# Nanobody contacts on a charged surface of meiotically up-regulated protein 113

A surface crowded with charged side chains poses a chemical problem: a binder must replace the water around them with suitable partners while also covering the nonpolar patches in between. The site studied here, on meiotically up-regulated protein 113 from unclassified Caudoviricetes, mixed arginine, lysine and glutamate with leucine. Every structure and binding outcome described below was computed rather than measured.

Target sequence: MNEQRLYLMENSAQLRKIGVAKNPLTRKRQLELASGQRIKILKCWETVGVKALEVERSLHVQYARRRLQGEWFAYIGIPEIEMLSGYDLIECNHDGSIRRRT

Starting nanobody (VHH): DVQLVESGGGLVQPGGSLRLSCAYSGSTYNIVYIDWYRQAPGKERELVAGINLRSKNPADSTNYADSVKGRFTISRDSAKNTVYLQMNSLKPEDTAVYYCNAERVDGTSEDDYWGQGTQVTVSS

Predicted structure:
């Protein structure tokens, strides 16, 4: 089955969510329907050598002081996520499919 | 770019019906969703209904806000590049400017486009 991907999303209040999903587009849609708010995917990654859920948990601990409401955080930048030590992140398409050609 | 033109708004009595149209044109190949949002005075813009243009199963392609389920129906005519919102059993709380939105996704590129809106007024 499809592997989970790590994602960063932003809602209309400019709060950001770090999460995991097999298809981030589908997850975004679920969040939009639940909130009635427009949500944008900022970036999605495959996680190399580690489960996406483990990376998510680590990032949630790392940015705990920026949590504002539920799983929504104040500004967290793409470079901050990509610079996380010990994890190899490769950008994937917003539907969770792999970008690389082999 | 994508262009969106809404039409079909107007004044109607409670219990009445209206059909909104959203004609989309331009670079349309990668549009994933066409959505209707609405915004009443003093309120935030909210999602009303949406249709997934990439879904191969029509029964799984549409979504509705709880407040409009059973009263509103979204549909598409792909030959005309048009999405419709049939609004039945209209209530005063449905009064708002209705906006069409197209979300285009191409790999890691995501853009959204908005029409200028069409006013719907439900008043006795």
């Amino acid at each position: 089955m499809n592997e989970q991907r790590l994602y960063l999303m932003e809602n209309s209040a400019q709060l950001r969510k770090i999460g995991v999903a097999k298809n981030p587009l589908t997850r975004k849609r679920q969040l939009e329907l639940a909130s009635g708010q427009r949500i944008k995917i900022l970036k999605c990654w495959e996680t190399v050598g580690v489960k996406a859920l483990e990376v998510e948990r680590s990032l949630h601990v790392q940015y705990a002081r920026r949590r504002l409401q539920g799983e929504w955080f104040a500004y967290i930048g793409i470079p901050e996520i990509e610079m996380l030590s010990g994890y190899d992140l490769i950008e994937c398409n917003h539907d969770g499919s792999i970008r690389r050609r082999t | 770019d994508v262009q969106l033109v809404e039409s079909g708004g107007g004044l109607v009595q409670p219990g009445g019906s209206l059909r909104l149209s959203c004609a989309y044109s331009g670079s349309t190949y990668n549009i994933v969703y066409i959505d209707w949002y609405r915004q009443a005075p003093g309120k935030e813009r909210e999602l009303v209904a949406g249709i997934n243009l990439r879904s191969k199963n029509p029964a799984d392609s549409t979504n509705y806000a709880d407040s409009v389920k059973g009263r509103f129906t979204i549909s598409r005519d792909s030959a005309k590049n048009t999405v419709y919102l049939q609004m039945n059993s209209l209530k005063p709380e449905d009064t708002a400017v209705y906006y069409c939105n197209a979300e285009r996704v191409d790999g890691t590129s995501e853009d959204d486009y908005w029409g200028q809106g069409t006013q719907v007024t439900v008043s006795s």

Numbering ran sequentially along each chain, without an antibody scheme. All edits were in the binder, and each variant was made from, and compared with, the best design so far.

At the start, the binder's CDR1 and framework met the target's helical face, where binder Asp35 formed a salt bridge with Arg29. The acidic CDR3 paired with target Lys28 and Arg38 and reached the loop around His94.

## CDR1, CDR2 and the helical face

The variant p.Tyr33Ala/p.Gly107Thr was predicted to be strongly deleterious, and no reliable pose emerged. In CDR1, Tyr33 had packed against target Arg29; in CDR3, Gly107 had shared a backbone hydrogen bond with target His94. Losing the ring or constraining that backbone could each have been responsible.

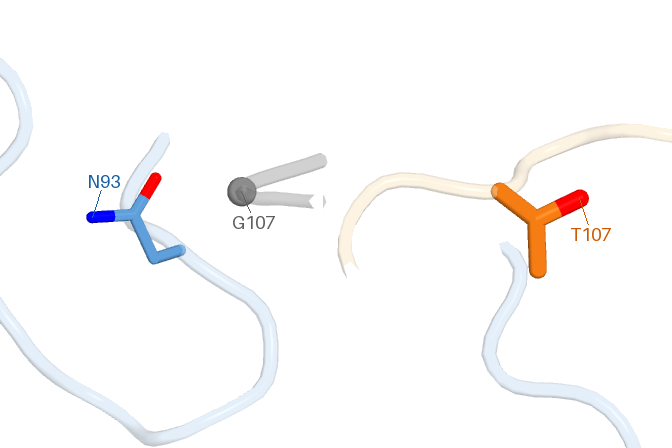
The p.Gly107Thr edit near target Asn93, overlaid on the earlier pose, with old side chains gray, new ones orange and target residues blue. Here and below, any dashes link polar atoms that lie close in one sampled model; a bond that most other predictions lack is treated as absent in the text.

Predicted binding was much weaker for p.Asp35Gln/p.Gly50Asp, which could not be placed with confidence. Neutral glutamine could not retain the salt bridge to target Arg29. An acid at CDR2 position 50, where glycine had only grazed that arginine, apparently offered no substitute.

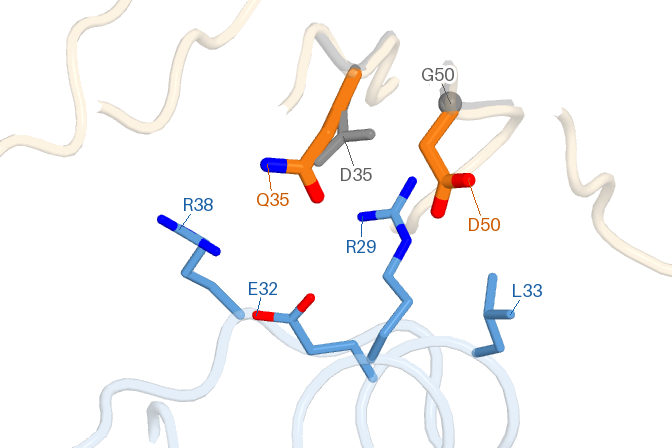
The p.Asp35Gln/p.Gly50Asp edits, overlaid on the earlier pose, with target Arg29, Glu32, Leu33 and Arg38.

With p.Gly50Glu/p.Asp112Tyr, predicted binding again fell sharply and the pose became uncertain. Tyrosine removed the CDR3 charge that had paired with target Arg38, while glutamate may have crowded a space previously occupied by glycine.

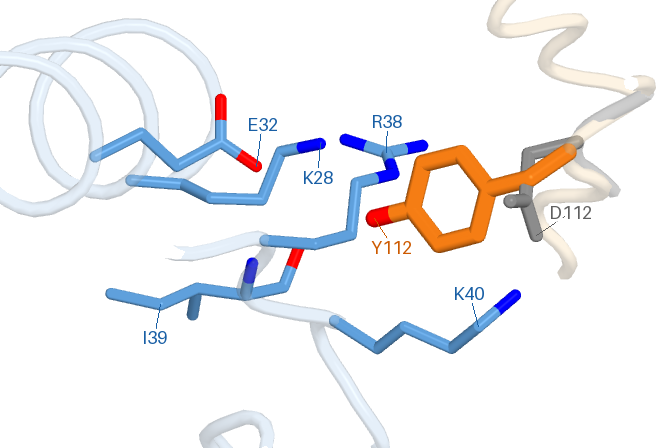
The p.Asp112Tyr edit, overlaid on the earlier pose, with target Lys28, Glu32, Arg38, Ile39 and Lys40.

The pair p.Tyr33Phe/p.Thr108Asn was predicted to be highly deleterious. CDR3 Thr108 had rested on target Glu91 and Arg99, with a backbone hydrogen bond to His94. Both edits were modest, and without a dependable pose the contacts did not explain the loss.

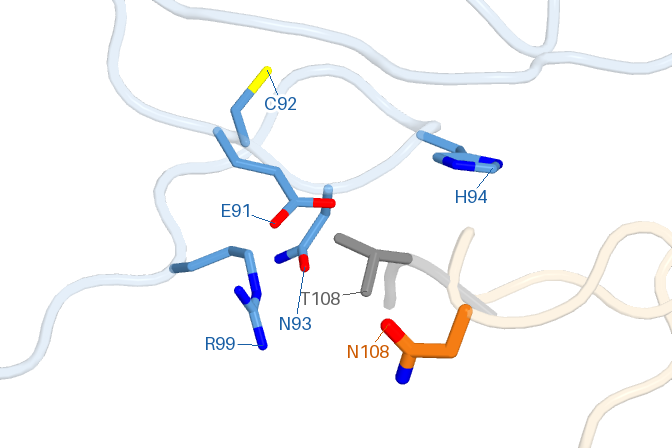
The p.Thr108Asn edit, overlaid on the earlier pose, with target Glu91, Cys92, Asn93, His94 and Arg99.

For p.Tyr33Phe/p.Gly107Glu, predicted binding was far weaker, with no settled placement. Phenylalanine kept a ring available for target Arg29. Glutamate added another acid to CDR3, which may have been unwelcome near target Asp95.

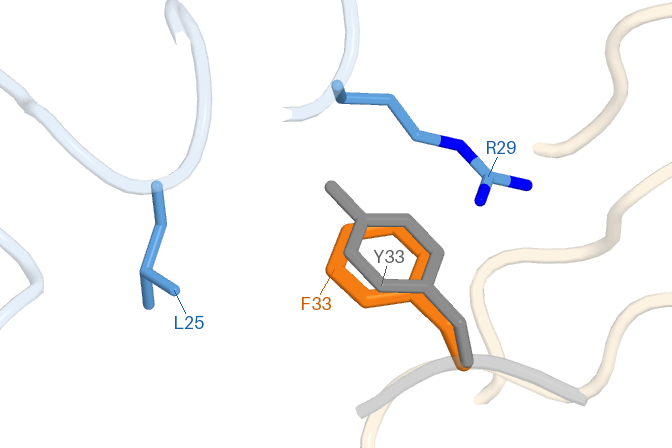
The p.Tyr33Phe edit, overlaid on the earlier pose, with target Leu25 and Arg29.

The edits p.Tyr33Ile/p.Ile51Pro were predicted to be severely deleterious and left the pose unresolved. Isoleucine lacked the flat face that tyrosine had offered target Arg29. Ile51 had hardly reached that residue, but proline could have distorted the CDR2 backbone.

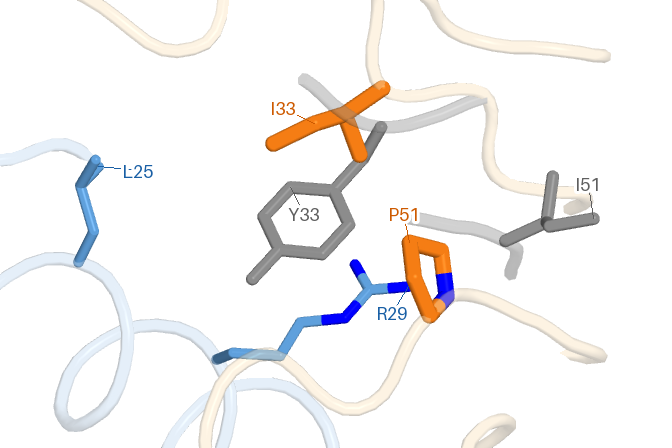
The p.Tyr33Ile/p.Ile51Pro edits, overlaid on the earlier pose, with target Leu25 and Arg29.

Much weaker binding was also predicted for p.Tyr29Ser/p.Tyr33Phe, again without a trustworthy pose. Binder Tyr29 had made no consistent target contact, so any role was probably indirect, perhaps in shaping CDR1. The starting design remained the best design so far.

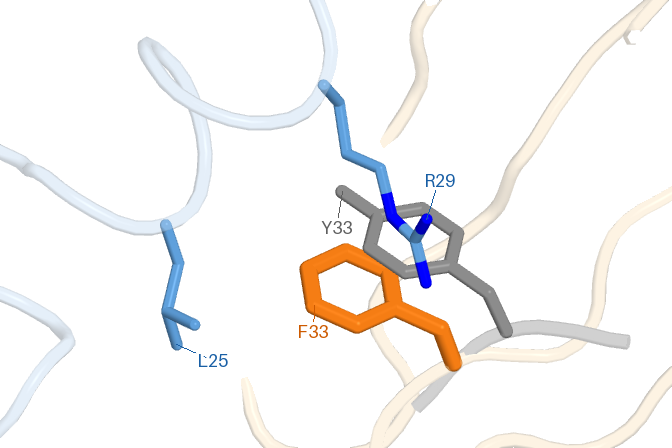
The p.Tyr33Phe edit with target Leu25 and Arg29.

## CDR3 and the loop around target His94

The variant p.Thr108Asn/p.Glu110Asp was predicted to be beneficial. Asn108 retained threonine's contacts and added hydrogen bonds to target Glu91 and Arg99, consistent with an amide's ability to both donate and accept. The shorter Asp110 lost the salt bridge to target Lys28 and the hydrogen bond to the Ile41 backbone, but still packed on and hydrogen-bonded to His94. Both edits were carried forward, although their contributions could not be separated.

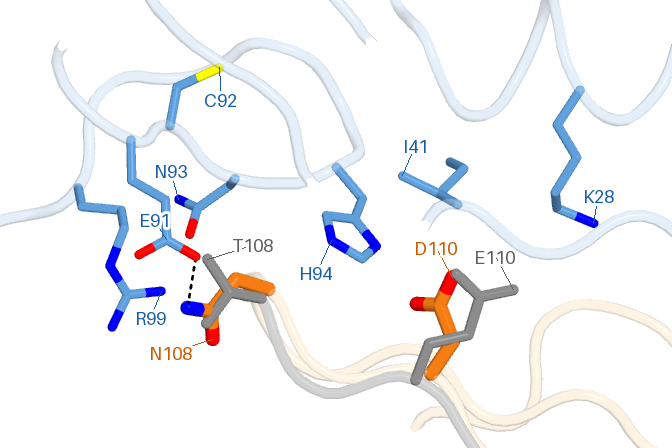
The p.Thr108Asn/p.Glu110Asp edits with target Lys28, Ile41, Glu91, Cys92, Asn93, His94 and Arg99.

The effect of p.Asn101Met/p.Asn108Thr was predicted to be neutral. In CDR3, Met101 packed on target Arg38 where asparagine had hydrogen-bonded, and Thr108 lay against target Glu91, His94 and Arg99 without hydrogen bonds. Binder Asp35 lost a salt bridge to Arg38, while binder Leu47 gained contact with target Glu32. Packing may have offset the polar losses, but the variant was not retained.

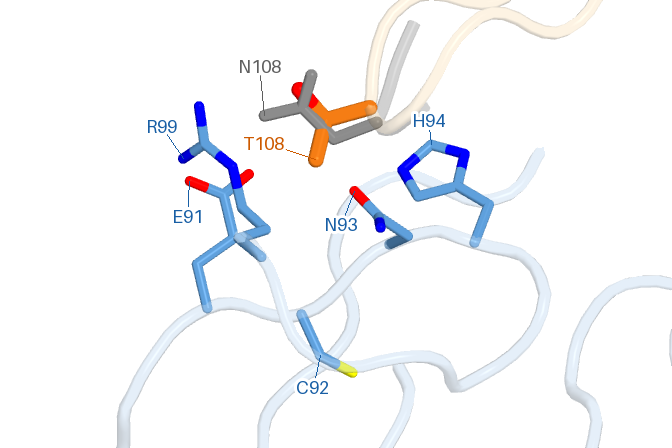
The p.Asn108Thr edit with target Glu91, Cys92, Asn93, His94 and Arg99.

Predicted binding dropped steeply with p.Gly50Asp/p.Asp110Ser, and no convincing pose was found. Serine may have been too short to maintain aspartate's hold on target His94. An acid at position 50 had again accompanied a large loss, though never as the only edit.

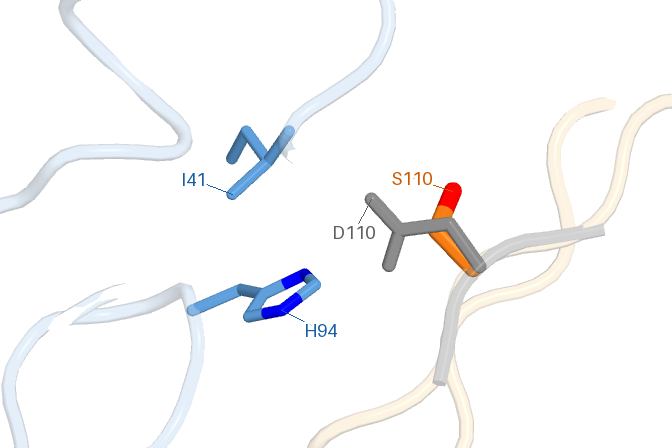
The p.Asp110Ser edit, overlaid on the earlier pose, with target Ile41 and His94.

The combination p.Asn108Gln/p.Asp112Gly was predicted to be strongly deleterious, leaving the binder's position in doubt. Glycine removed the salt bridge to target Arg38, and the longer glutamine may have misplaced the amide that had linked target Glu91 and Arg99.

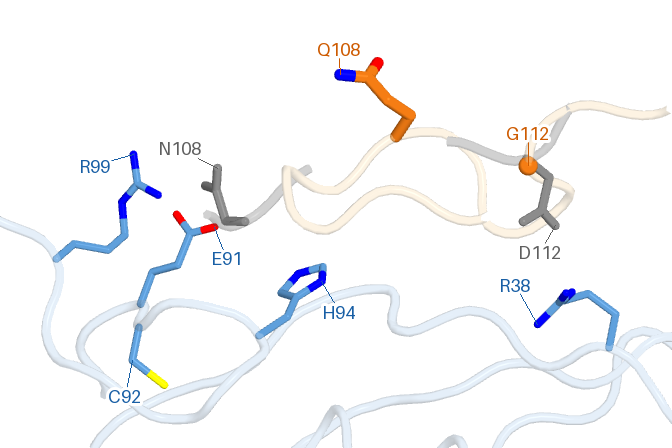
The p.Asn108Gln/p.Asp112Gly edits, overlaid on the earlier pose, with target Arg38, Glu91, Cys92, His94 and Arg99.

For p.Val105Gly/p.Ser109Ile, both in CDR3, predicted binding was much weaker. Valine had packed on target Leu25, which glycine merely brushed, and position 109 stayed at the margin of target His94. Binder Asn108 also lost its hydrogen bonds to Glu91, His94 and Arg99, suggesting that the edits had disturbed the wider loop.

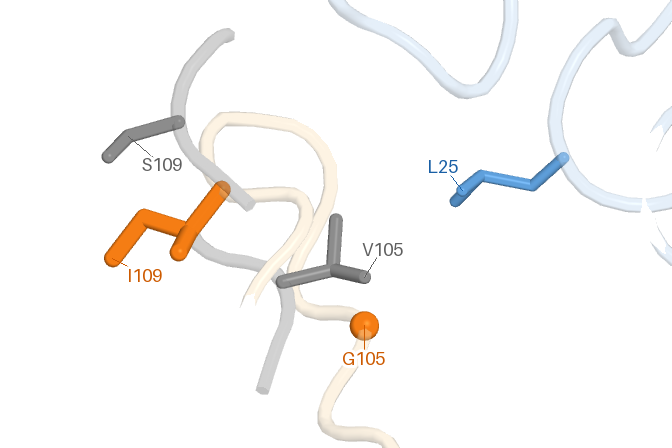
The p.Val105Gly/p.Ser109Ile edits with target Leu25.

The variant p.Tyr33Phe/p.Asn108Ser was predicted to be markedly deleterious and yielded no credible pose. Serine was perhaps too small to pack across target Glu91 and Arg99, although the simultaneous loss of the tyrosine hydroxyl prevented a firm attribution.

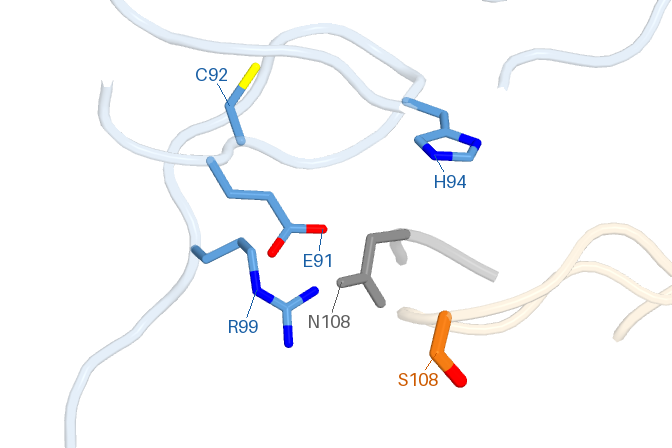
The p.Asn108Ser edit, overlaid on the earlier pose, with target Glu91, Cys92, His94 and Arg99.

## The helix and loop contacts together

Predicted binding was stronger with p.Asn52Asp/p.Gly107Arg. CDR2 position 52 made no persistent target contact before or after. Arg107 kept the backbone hydrogen bond to target His94, packed on Asn93 and Asp95, and formed a salt bridge and a backbone hydrogen bond with Asp95. Binder Asn108 shifted toward Asn93, losing its bond to Glu91, and binder Asp110 came to rest on target Lys28. A long, basic side chain plausibly suited this partly acidic loop, though it was not tested alone. Both edits were kept.

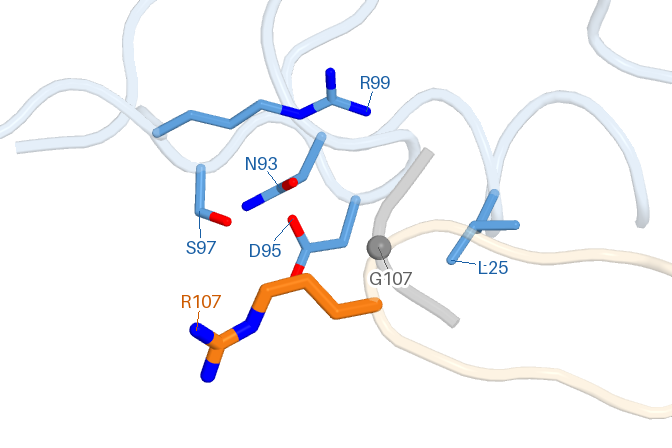
The p.Gly107Arg edit with target Leu25, Asn93, Asp95, Ser97 and Arg99.

The pair p.Tyr33Phe/p.Asn108Thr was predicted to be beneficial and became the best design so far. Phe33 packed on target Leu25 as well as Arg29, while binder Arg54 gained packing on Leu25 and a hydrogen bond to target Thr26. Thr108 packed on target Glu91 and His94 in place of asparagine's hydrogen bonds, and binder Asp110 regained a hydrogen bond to His94. Arg107 lost its Asp95 contacts, so that salt bridge appeared dispensable. Since Phe33 had previously occurred only in much poorer variants, its value probably depended on the surrounding sequence.

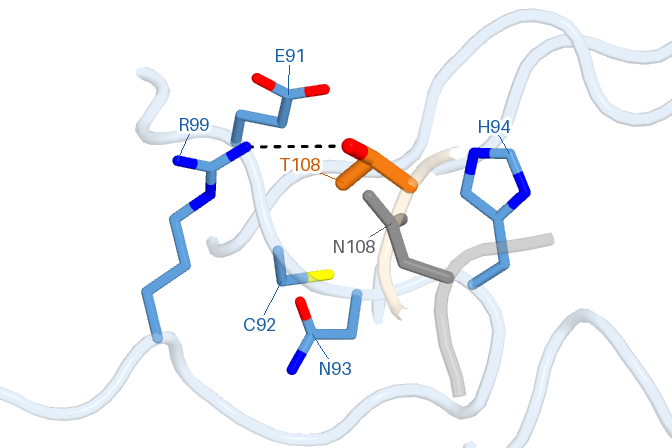
The p.Asn108Thr edit with target Glu91, Cys92, Asn93, His94 and Arg99.

With p.Phe33Leu/p.Asn101Met, predicted binding was far weaker. Leu33 still met target Arg29 but lost Leu25, and binder Arg54 lost both Leu25 and Thr26. Met101 again exchanged a hydrogen bond to target Arg38 for packing, while binder Asp35 lay near the like-charged target Glu32. Methionine had been tolerated in an earlier pair, which made loss of the ring the likelier, though unproven, cause.

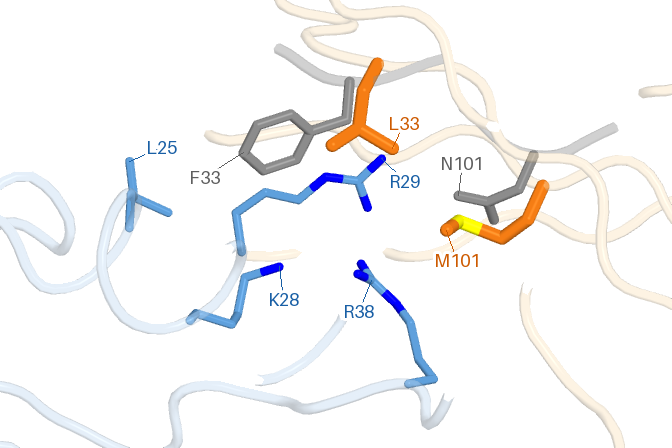
The p.Phe33Leu/p.Asn101Met edits with target Leu25, Lys28, Arg29 and Arg38.

## What the target asked of a binder

The best design overall carried p.Tyr33Phe/p.Asn52Asp/p.Gly107Arg/p.Glu110Asp, with Thr108 restored. Its interface was modelled with confidence, and its predicted binding was much stronger than that of the starting design.

Final sequence: DVQLVESGGGLVQPGGSLRLSCAYSGSTYNIVFIDWYRQAPGKERELVAGIDLRSKNPADSTNYADSVKGRFTISRDSAKNTVYLQMNSLKPEDTAVYYCNAERVDRTSDDDYWGQGTQVTVSS

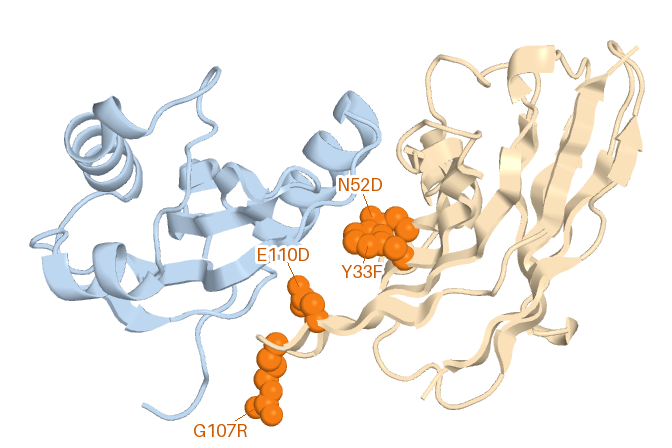
The final complex, with the target pale blue, the binder pale orange and side chains that differ from the start as orange spheres.

On the helical face, the predictions favored an aromatic ring at binder position 33 against target Arg29 and Leu25, with Val105 also covering Leu25 and Asp35 pairing with Arg29. Binder Arg54 contacted Leu25 and Thr26, and framework Leu47 and Asn63 covered target Leu33. Target Arg38 was served by binder acids Glu103 and Asp112 and by hydrogen bonds from Tyr37 and Asn101; Glu103 also paired with target Lys28.

At the His94 loop, the predictions favored binder Arg107 with its backbone hydrogen bond intact, threonine or asparagine at 108 according to context, and aspartate at 110.

They argued against nonaromatic residues at binder position 33, acids at 50, proline at 51, loss of charge at 35, 110 or 112, and glycine at 105. Because edits always came in pairs, each of these preferences remained an inference.